Tuning an antibody Fv against a phage tail protein

The target, a phage tail protein or one domain of it: MKNITVKYGVDSLTKQVEADFTFGDLQDSDMFKAALGFGDRTKALVSGIEQSPDTVIPAGVTVVLETAANTKA

The starting antibody Fv, heavy and light variable domains: VH: QVQLVQSGPEVKKPGASVKVSCKASGYTITRYAISWVRQAPGQGLEWLGWISFRNGKTNYAQKFQGRVTMTTDTSTSTASMELRSLRSDDTAVYYCARSNAHISLFDGSSGVESFDPWGQGTLVTVSS VL: DIQMTQSPVSLSASVGDRVTITCRASQSVDKFLNWYQQKPGRAPKLLIYYASTLKTGGPSRFSGRGSETEFSLTISSLQPEDFATYYCQQSYDSPLTFGQGTKLEIK

The two are predicted to dock like this:
Amino acid sequence: MKNITVKYGVDSLTKQVEADFTFGDLQDSDMFKAALGFGDRTKALVSGIEQSPDTVIPAGVTVVLETAANTKA
Amino acid sequence: QVQLVQSGPEVKKPGASVKVSCKASGYTITRYAISWVRQAPGQGLEWLGWISFRNGKTNYAQKFQGRVTMTTDTSTSTASMELRSLRSDDTAVYYCARSNAHISLFDGSSGVESFDPWGQGTLVTVSS
Amino acid sequence: DIQMTQSPVSLSASVGDRVTITCRASQSVDKFLNWYQQKPGRAPKLLIYYASTLKTGGPSRFSGRGSETEFSLTISSLQPEDFATYYCQQSYDSPLTFGQGTKLEIK
């Protein structure tokens, strides 16, 4: 188990999650979507650096979610 | 589109085993679990357990502990549930359902958020 | 195990009626409460998750509310296609458990 803090806009939520919880798991989570109000197209940032959805979220970090710019062709 | 497609109906005698398969498509299967839920004729829904495609971790309902085995094969995108020592009251439609996992509950166990989508169901009839 | 008790067990209502189905948990489940709709011969379908969030594309006449131990599902204006059995389900603690269902008949 690990604690993570997630911010979207002005909203913030800290939750305990499984140790192998990834940025993709966060972006796909119904609970986090419902609680923070983000949609299906986001990018996840740690200290301003975009993270791969397959990367495990380090314990104790703050993840900032933003609506994704158009990153597809 | 996200789909779960289950194996065909089974007829078994008491004491036998049954294995139901569930093939997933249309999504990243390693981010989700498969839950198994059954429904006896005219009755409500009963959860049997879940298995993670990521790591094969399982959580079985205590009622079925010792009689159920869940497995995954990521190369074929297939989850399977085997129920052993069948009884007549195991007659039911067995569903697989995709579930979000990996959120801790207050007791520190892995949680499952919701079931979406569901497979079409597999009728298992146990009769002597 | 967390027991989920729905009421009523069944009901009949007319098209256009406002219908409320309740679900009580034997202990707190926070907001980890989902609602499913099941039509005869079909698999259940997710309707509402996290107590009050309508699944994308779901009909806006459905709403959920509640937290902890007391939850409700409301249909603001009943339509003929809402004939179904409705189940609540807690996703707070293992084993995951469902309410016994509420059968809704349209009259």

The site centered on an acidic stretch of the target, including E18, D20, D25, D28 and D30, beside a hydrophobic patch formed by F21, M31 and F32. In the starting model, positive residues of the first two heavy-chain loops met the acids, the third heavy-chain loop reached both D30 and the patch, and light-chain aromatic rings lay against target D30, M31 and A34. Residues are numbered sequentially along each chain, not by an antibody convention. Every structure and binding effect described here was computed, not measured.

The first variant combined heavy-chain S114→N + light-chain Y50→R. The serine had hydrogen-bonded to target D30, and the tyrosine had rested on target M31, A34 and A35. The pair was predicted to destabilize the complex severely, so the starting Fv remained the working design, the one to beat. No reliable pose emerged. Arginine may suit that nonpolar surface poorly, or asparagine may misplace the hydrogen bond.

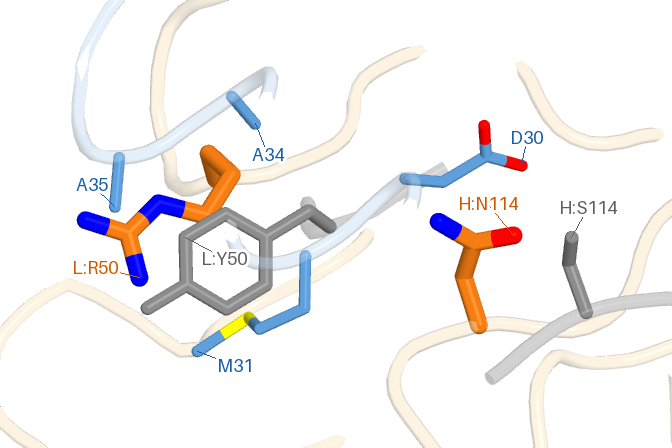
Light-chain Y50→R + heavy-chain S114→N near target D30, M31, A34 and A35, with old side chains gray, new ones orange and target residues blue. The close-ups each come from a single predicted structure, whose polar contacts are dashed; only those that persist from model to model count as bonds in the text.

Heavy-chain R31→K + R54→F replaced two arginines. R31 had formed salt bridges with target D28 and D54, and R54 with target D20 and D25. This variant scored far below the working design and could not be placed with confidence. Phenylalanine cannot form a salt bridge, and lysine keeps the charge but lacks arginine's broad hydrogen-bonding head, so either could have contributed.

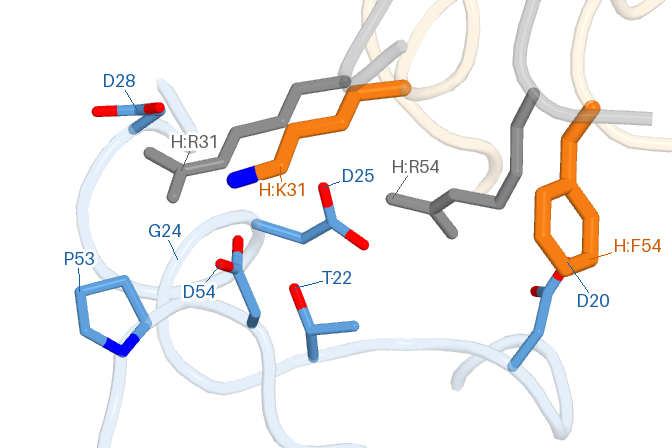
Heavy-chain R31→K + R54→F beside target D20, D25, D28 and D54.

Next came heavy-chain I29→F + S104→K + F106→Q. Of these, only S104 had a steady contact, with target M1. The combination was predicted to be advantageous and became the working design. K104 still lay against target M1, Q106 grazed target Q16, and F29 stayed off the target, while heavy-chain S110 lost its hydrogen bond to target E18. The contacts do not explain the gain, though extra positive charge may suit an acidic site.

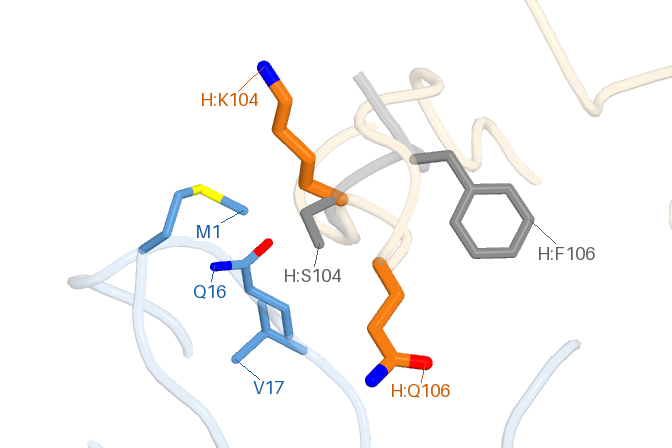
Heavy-chain S104→K + F106→Q near target M1, Q16 and V17.

Light-chain L96→A shortened a side chain with no steady target contact. It was predicted to be tolerated, scoring about level with the working design, and was not kept. Alanine made no contact either, suggesting that this position mattered little to the interface.

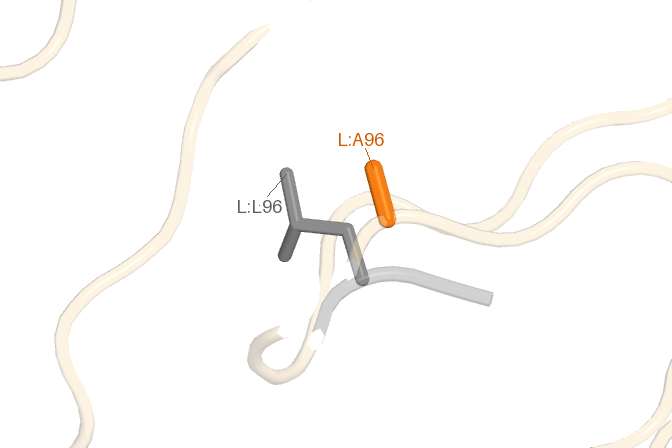
Light-chain L96→A, with no target residue close enough to draw.

Heavy-chain N55→Q + light-chain T53→D altered two residues at the rim, which in the working design brushed target D20 and A34, respectively. The result was a predicted loss, with no dependable pose. An added carboxylate may be unwelcome near an acidic target, although the longer glutamine could also have been responsible.

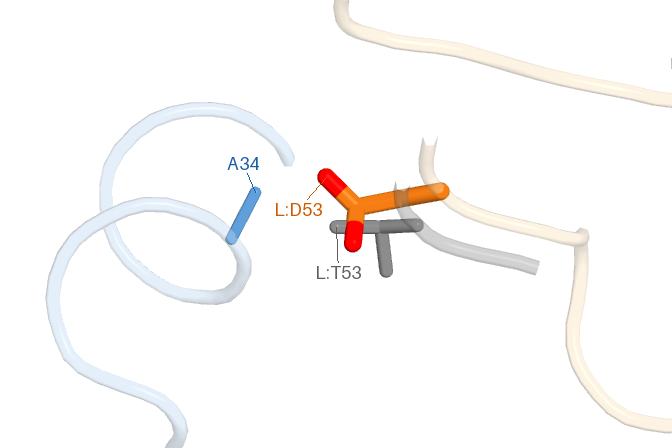
Light-chain T53→D next to target A34.

Another variant carried heavy-chain R54→H + light-chain F32→V + Y49→L. The arginine had bridged target D20 and D25, the phenylalanine had leaned on target M31, and the tyrosine on target D30. Together the substitutions were predicted to be damaging, and the binding mode was left uncertain. Histidine is shorter than arginine and mostly neutral, while valine and leucine offer less surface than the rings they replaced, so several contacts probably suffered at once.

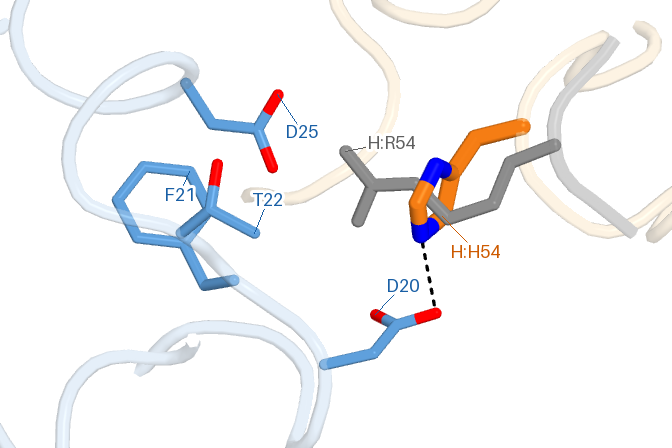
Heavy-chain R54→H facing target D20, F21, T22 and D25.

Heavy-chain I103→K changed the residue nestled against target F21, M31 and F32. On its own it produced a large predicted loss and no trustworthy pose. The likely reason is the cost of burying a charge among nonpolar side chains. Even on an acidic target, the value of a lysine depends on its immediate neighbors.

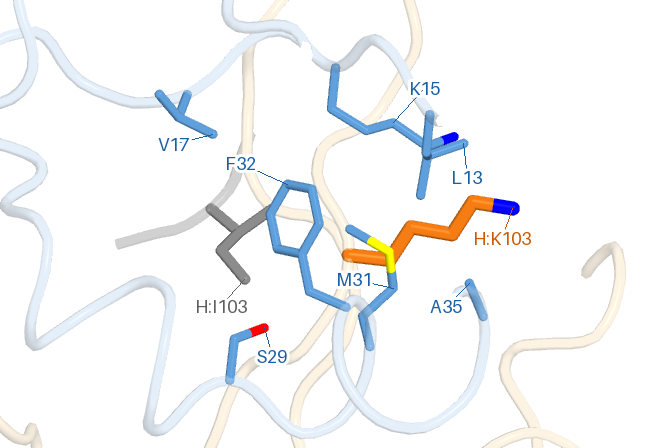
Heavy-chain I103→K overlaid on the earlier design's pose, near target V17, M31 and F32.

Heavy-chain H102→T + I103→V + light-chain Y50→S made three side chains smaller. H102 had skimmed target E18 and F21, I103 had occupied the hydrophobic patch, and Y50 had covered target M31 and A34. The variant scored far below the working design, without a credible pose. Valine preserved the nonpolar character of position 103, but the combined shrinkage may have left too little surface in contact.

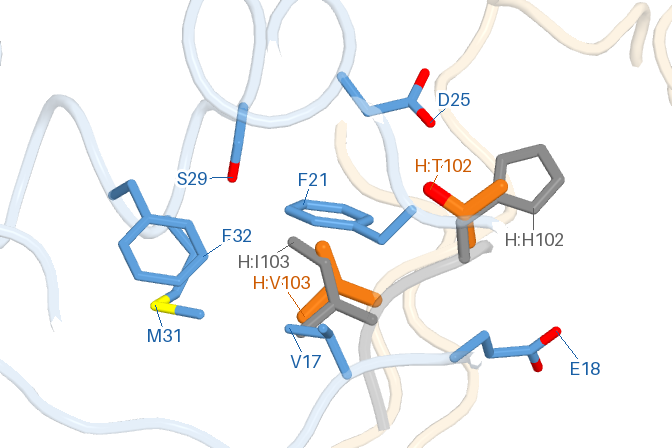
Heavy-chain H102→T + I103→V beside target E18, F21, M31 and F32.

Heavy-chain Y32→L + S114→N + light-chain T53→E involved a ring resting on target D28, the serine bonded to target D30, and the threonine at the edge of target A34. The set was predicted to destabilize the complex strongly, and its placement was unresolved. Both S114→N and an acid at light-chain position 53 had appeared in earlier predicted losses, but neither had been tested alone.

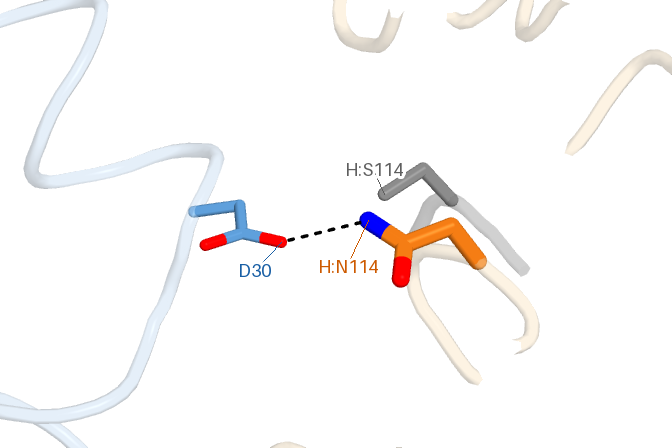
Heavy-chain S114→N next to target D30.

In heavy-chain R31→L + L105→F + light-chain F32→W, the original arginine had paired with target D28 and D54, the leucine had just reached target Q16, and the phenylalanine had met target M31. A large predicted loss followed, with no convincing pose. Leucine cannot replace the arginine's salt bridges, and the two bulkier side chains may have added crowding.

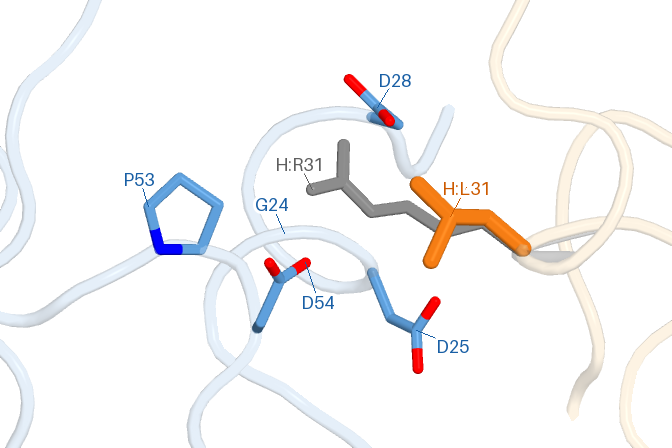
Heavy-chain R31→L overlaid on the earlier design's pose, near target G24, D28 and D54.

Heavy-chain R31→L + light-chain Y50→T exchanged the same arginine along with the ring over target M31 and A34. This pairing was predicted to be highly damaging and gave no reliable geometry. It plausibly weakened a charged anchor and a nonpolar one together. Every replacement at either position had accompanied a large predicted loss, though always alongside other changes.

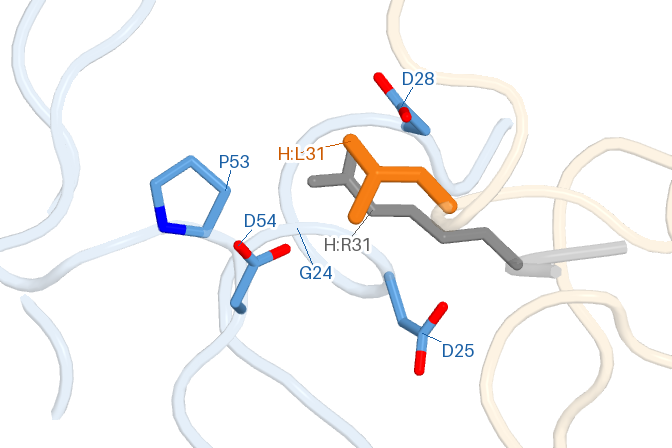
Heavy-chain R31→L facing target G24, D25, D28 and D54.

Heavy-chain G108→R put a long, charged side chain in the third loop, where glycine had made no steady target contact. It was predicted to stabilize the complex and was carried forward. The arginine made no lasting contact itself, but heavy-chain L105 now met target M31 and light-chain T56 hydrogen-bonded to target D40, while heavy-chain I103 slipped away from target F32. The effect seems indirect, perhaps a change in loop shape or a longer-range attraction to the acidic surface.

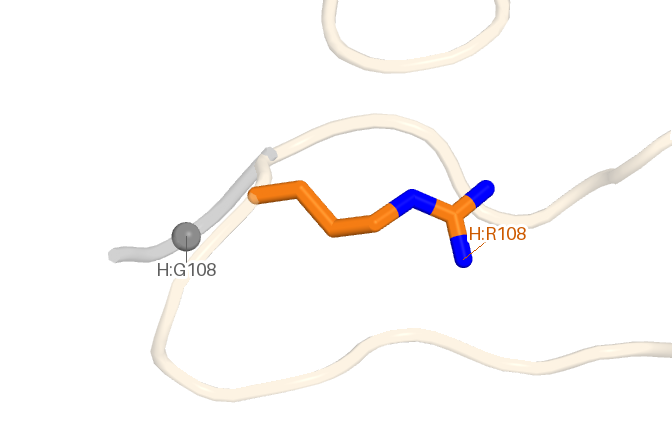
Heavy-chain G108→R with the earlier binder overlaid on the variant's pose and no target residue close enough to draw.

Heavy-chain I103→L + light-chain L33→F followed. By this point the isoleucine lay against target F21 and S29, and the light-chain leucine had no steady target contact. The pair scored above the working design and replaced it. L103 engaged target F21, M31 and F32, while light-chain F33 stayed off the target. Leucine matches isoleucine in size and nonpolar character but branches farther from the backbone, which may have fitted the patch better. An indirect contribution from F33 could not be excluded.

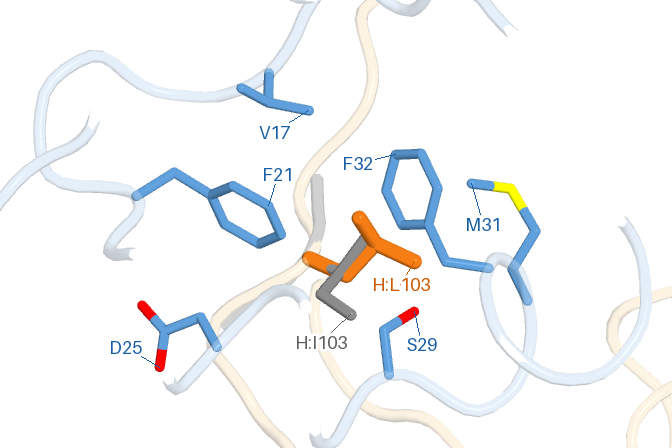
Heavy-chain I103→L among target F21, S29, M31 and F32.

Heavy-chain L105→F + light-chain Y49→H changed a leucine in loose contact with target M1, Q16, V17 and M31, and the tyrosine lying on target D30. The outcome was a large predicted loss. F105 pressed against target K15 and M31, and H49 hydrogen-bonded to target D30, but heavy-chain S114 lost its backbone hydrogen bond to that aspartate. The new contacts may have come at the cost of a better arrangement around D30.

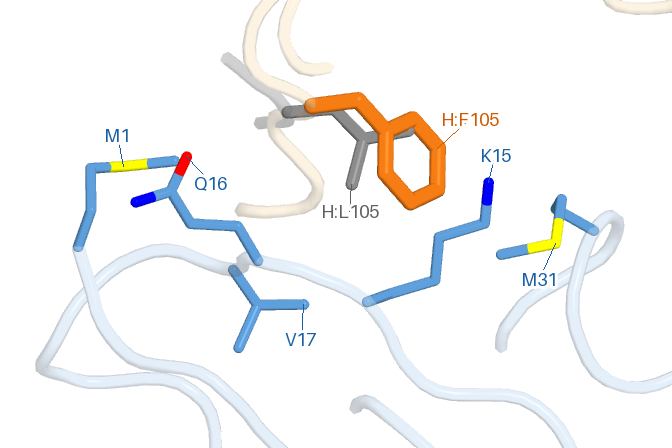
Heavy-chain L105→F near target K15, Q16, V17 and M31.

Light-chain T56→V swapped a hydroxyl for a methyl group on a residue that now only brushed target D40. The substitution was predicted to destabilize the complex. Valine made no steady contact, and elsewhere heavy-chain N100 gained a hydrogen bond to target D30 while heavy-chain R31 lost touch with target G24. Because threonine and valine have similar shapes, the hydroxyl probably mattered, even at the periphery.

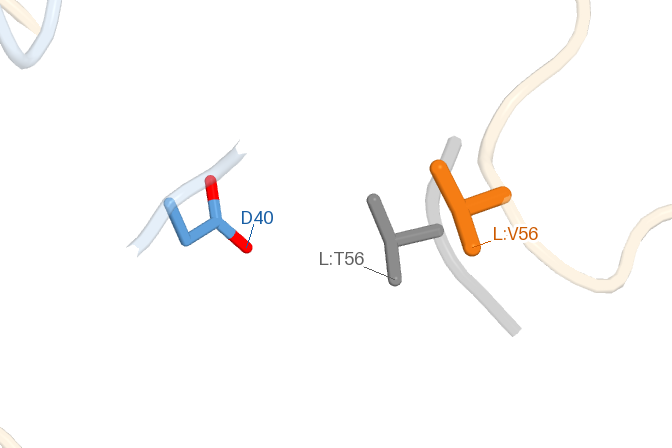
Light-chain T56→V beside target D40.

Heavy-chain F29→I + Q106→Y + light-chain T53→R reversed an earlier change off the interface, replaced a glutamine grazing target M1 and Q16, and altered the threonine bordering target A34. The variant scored far below the working design, with no dependable pose, and these faint contacts do not explain why. Light-chain position 53 had now featured in predicted losses with either charge, so repulsion alone is an incomplete account. Its small, neutral side chain may simply have fitted better.

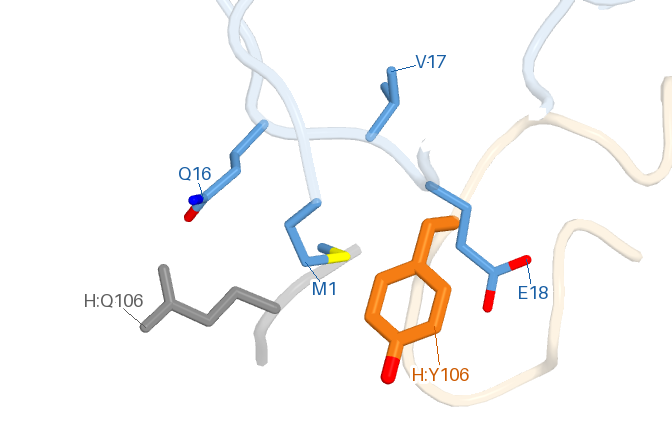
Heavy-chain Q106→Y overlaid on the earlier design's pose, near target M1, Q16, V17 and E18.

The best design overall carried heavy-chain I29→F + I103→L + S104→K + F106→Q + G108→R + light-chain L33→F. It scored far above the starting Fv, and its predicted interface was moderately confident.

Its sequence: VH: QVQLVQSGPEVKKPGASVKVSCKASGYTFTRYAISWVRQAPGQGLEWLGWISFRNGKTNYAQKFQGRVTMTTDTSTSTASMELRSLRSDDTAVYYCARSNAHLKLQDRSSGVESFDPWGQGTLVTVSS VL: DIQMTQSPVSLSASVGDRVTITCRASQSVDKFFNWYQQKPGRAPKLLIYYASTLKTGGPSRFSGRGSETEFSLTISSLQPEDFATYYCQQSYDSPLTFGQGTKLEIK

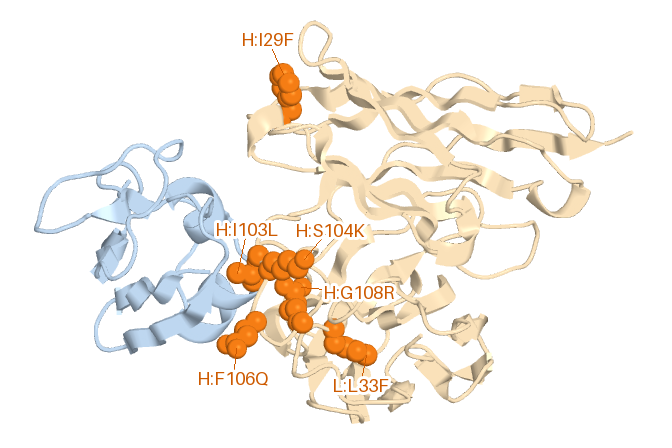
The whole final complex, with the target pale blue, the binder pale orange and side chains that differ from the start as orange spheres.

The predictions favor a binder that answers this target's acids with positive or hydrogen-bonding groups and its hydrophobic patch with well-fitted nonpolar ones. In the final model, heavy-chain R31 paired with target D28, supported by heavy-chain Y32 and N100, while heavy-chain R54 bridged target D20 and D25. Heavy-chain E113 and S114 hydrogen-bonded around target S29 to M31, despite the like charges of E113 and target D30. Heavy-chain position 103 called for a medium-sized aliphatic side chain against target F21, M31 and F32, with leucine in the best design. The rings of light-chain F32, Y49 and Y50 covered target D30, M31 and A34.

The predictions also favor positive charge at the periphery of the third heavy-chain loop, as with R108 and possibly K104, and a hydroxyl at light-chain position 56. They argue most directly against burying a charge at heavy-chain position 103. More tentatively, since these substitutions came in groups, they argue against replacing heavy-chain R31, R54 or S114, enlarging heavy-chain L105, exchanging the light-chain rings, or putting a charge at light-chain position 53.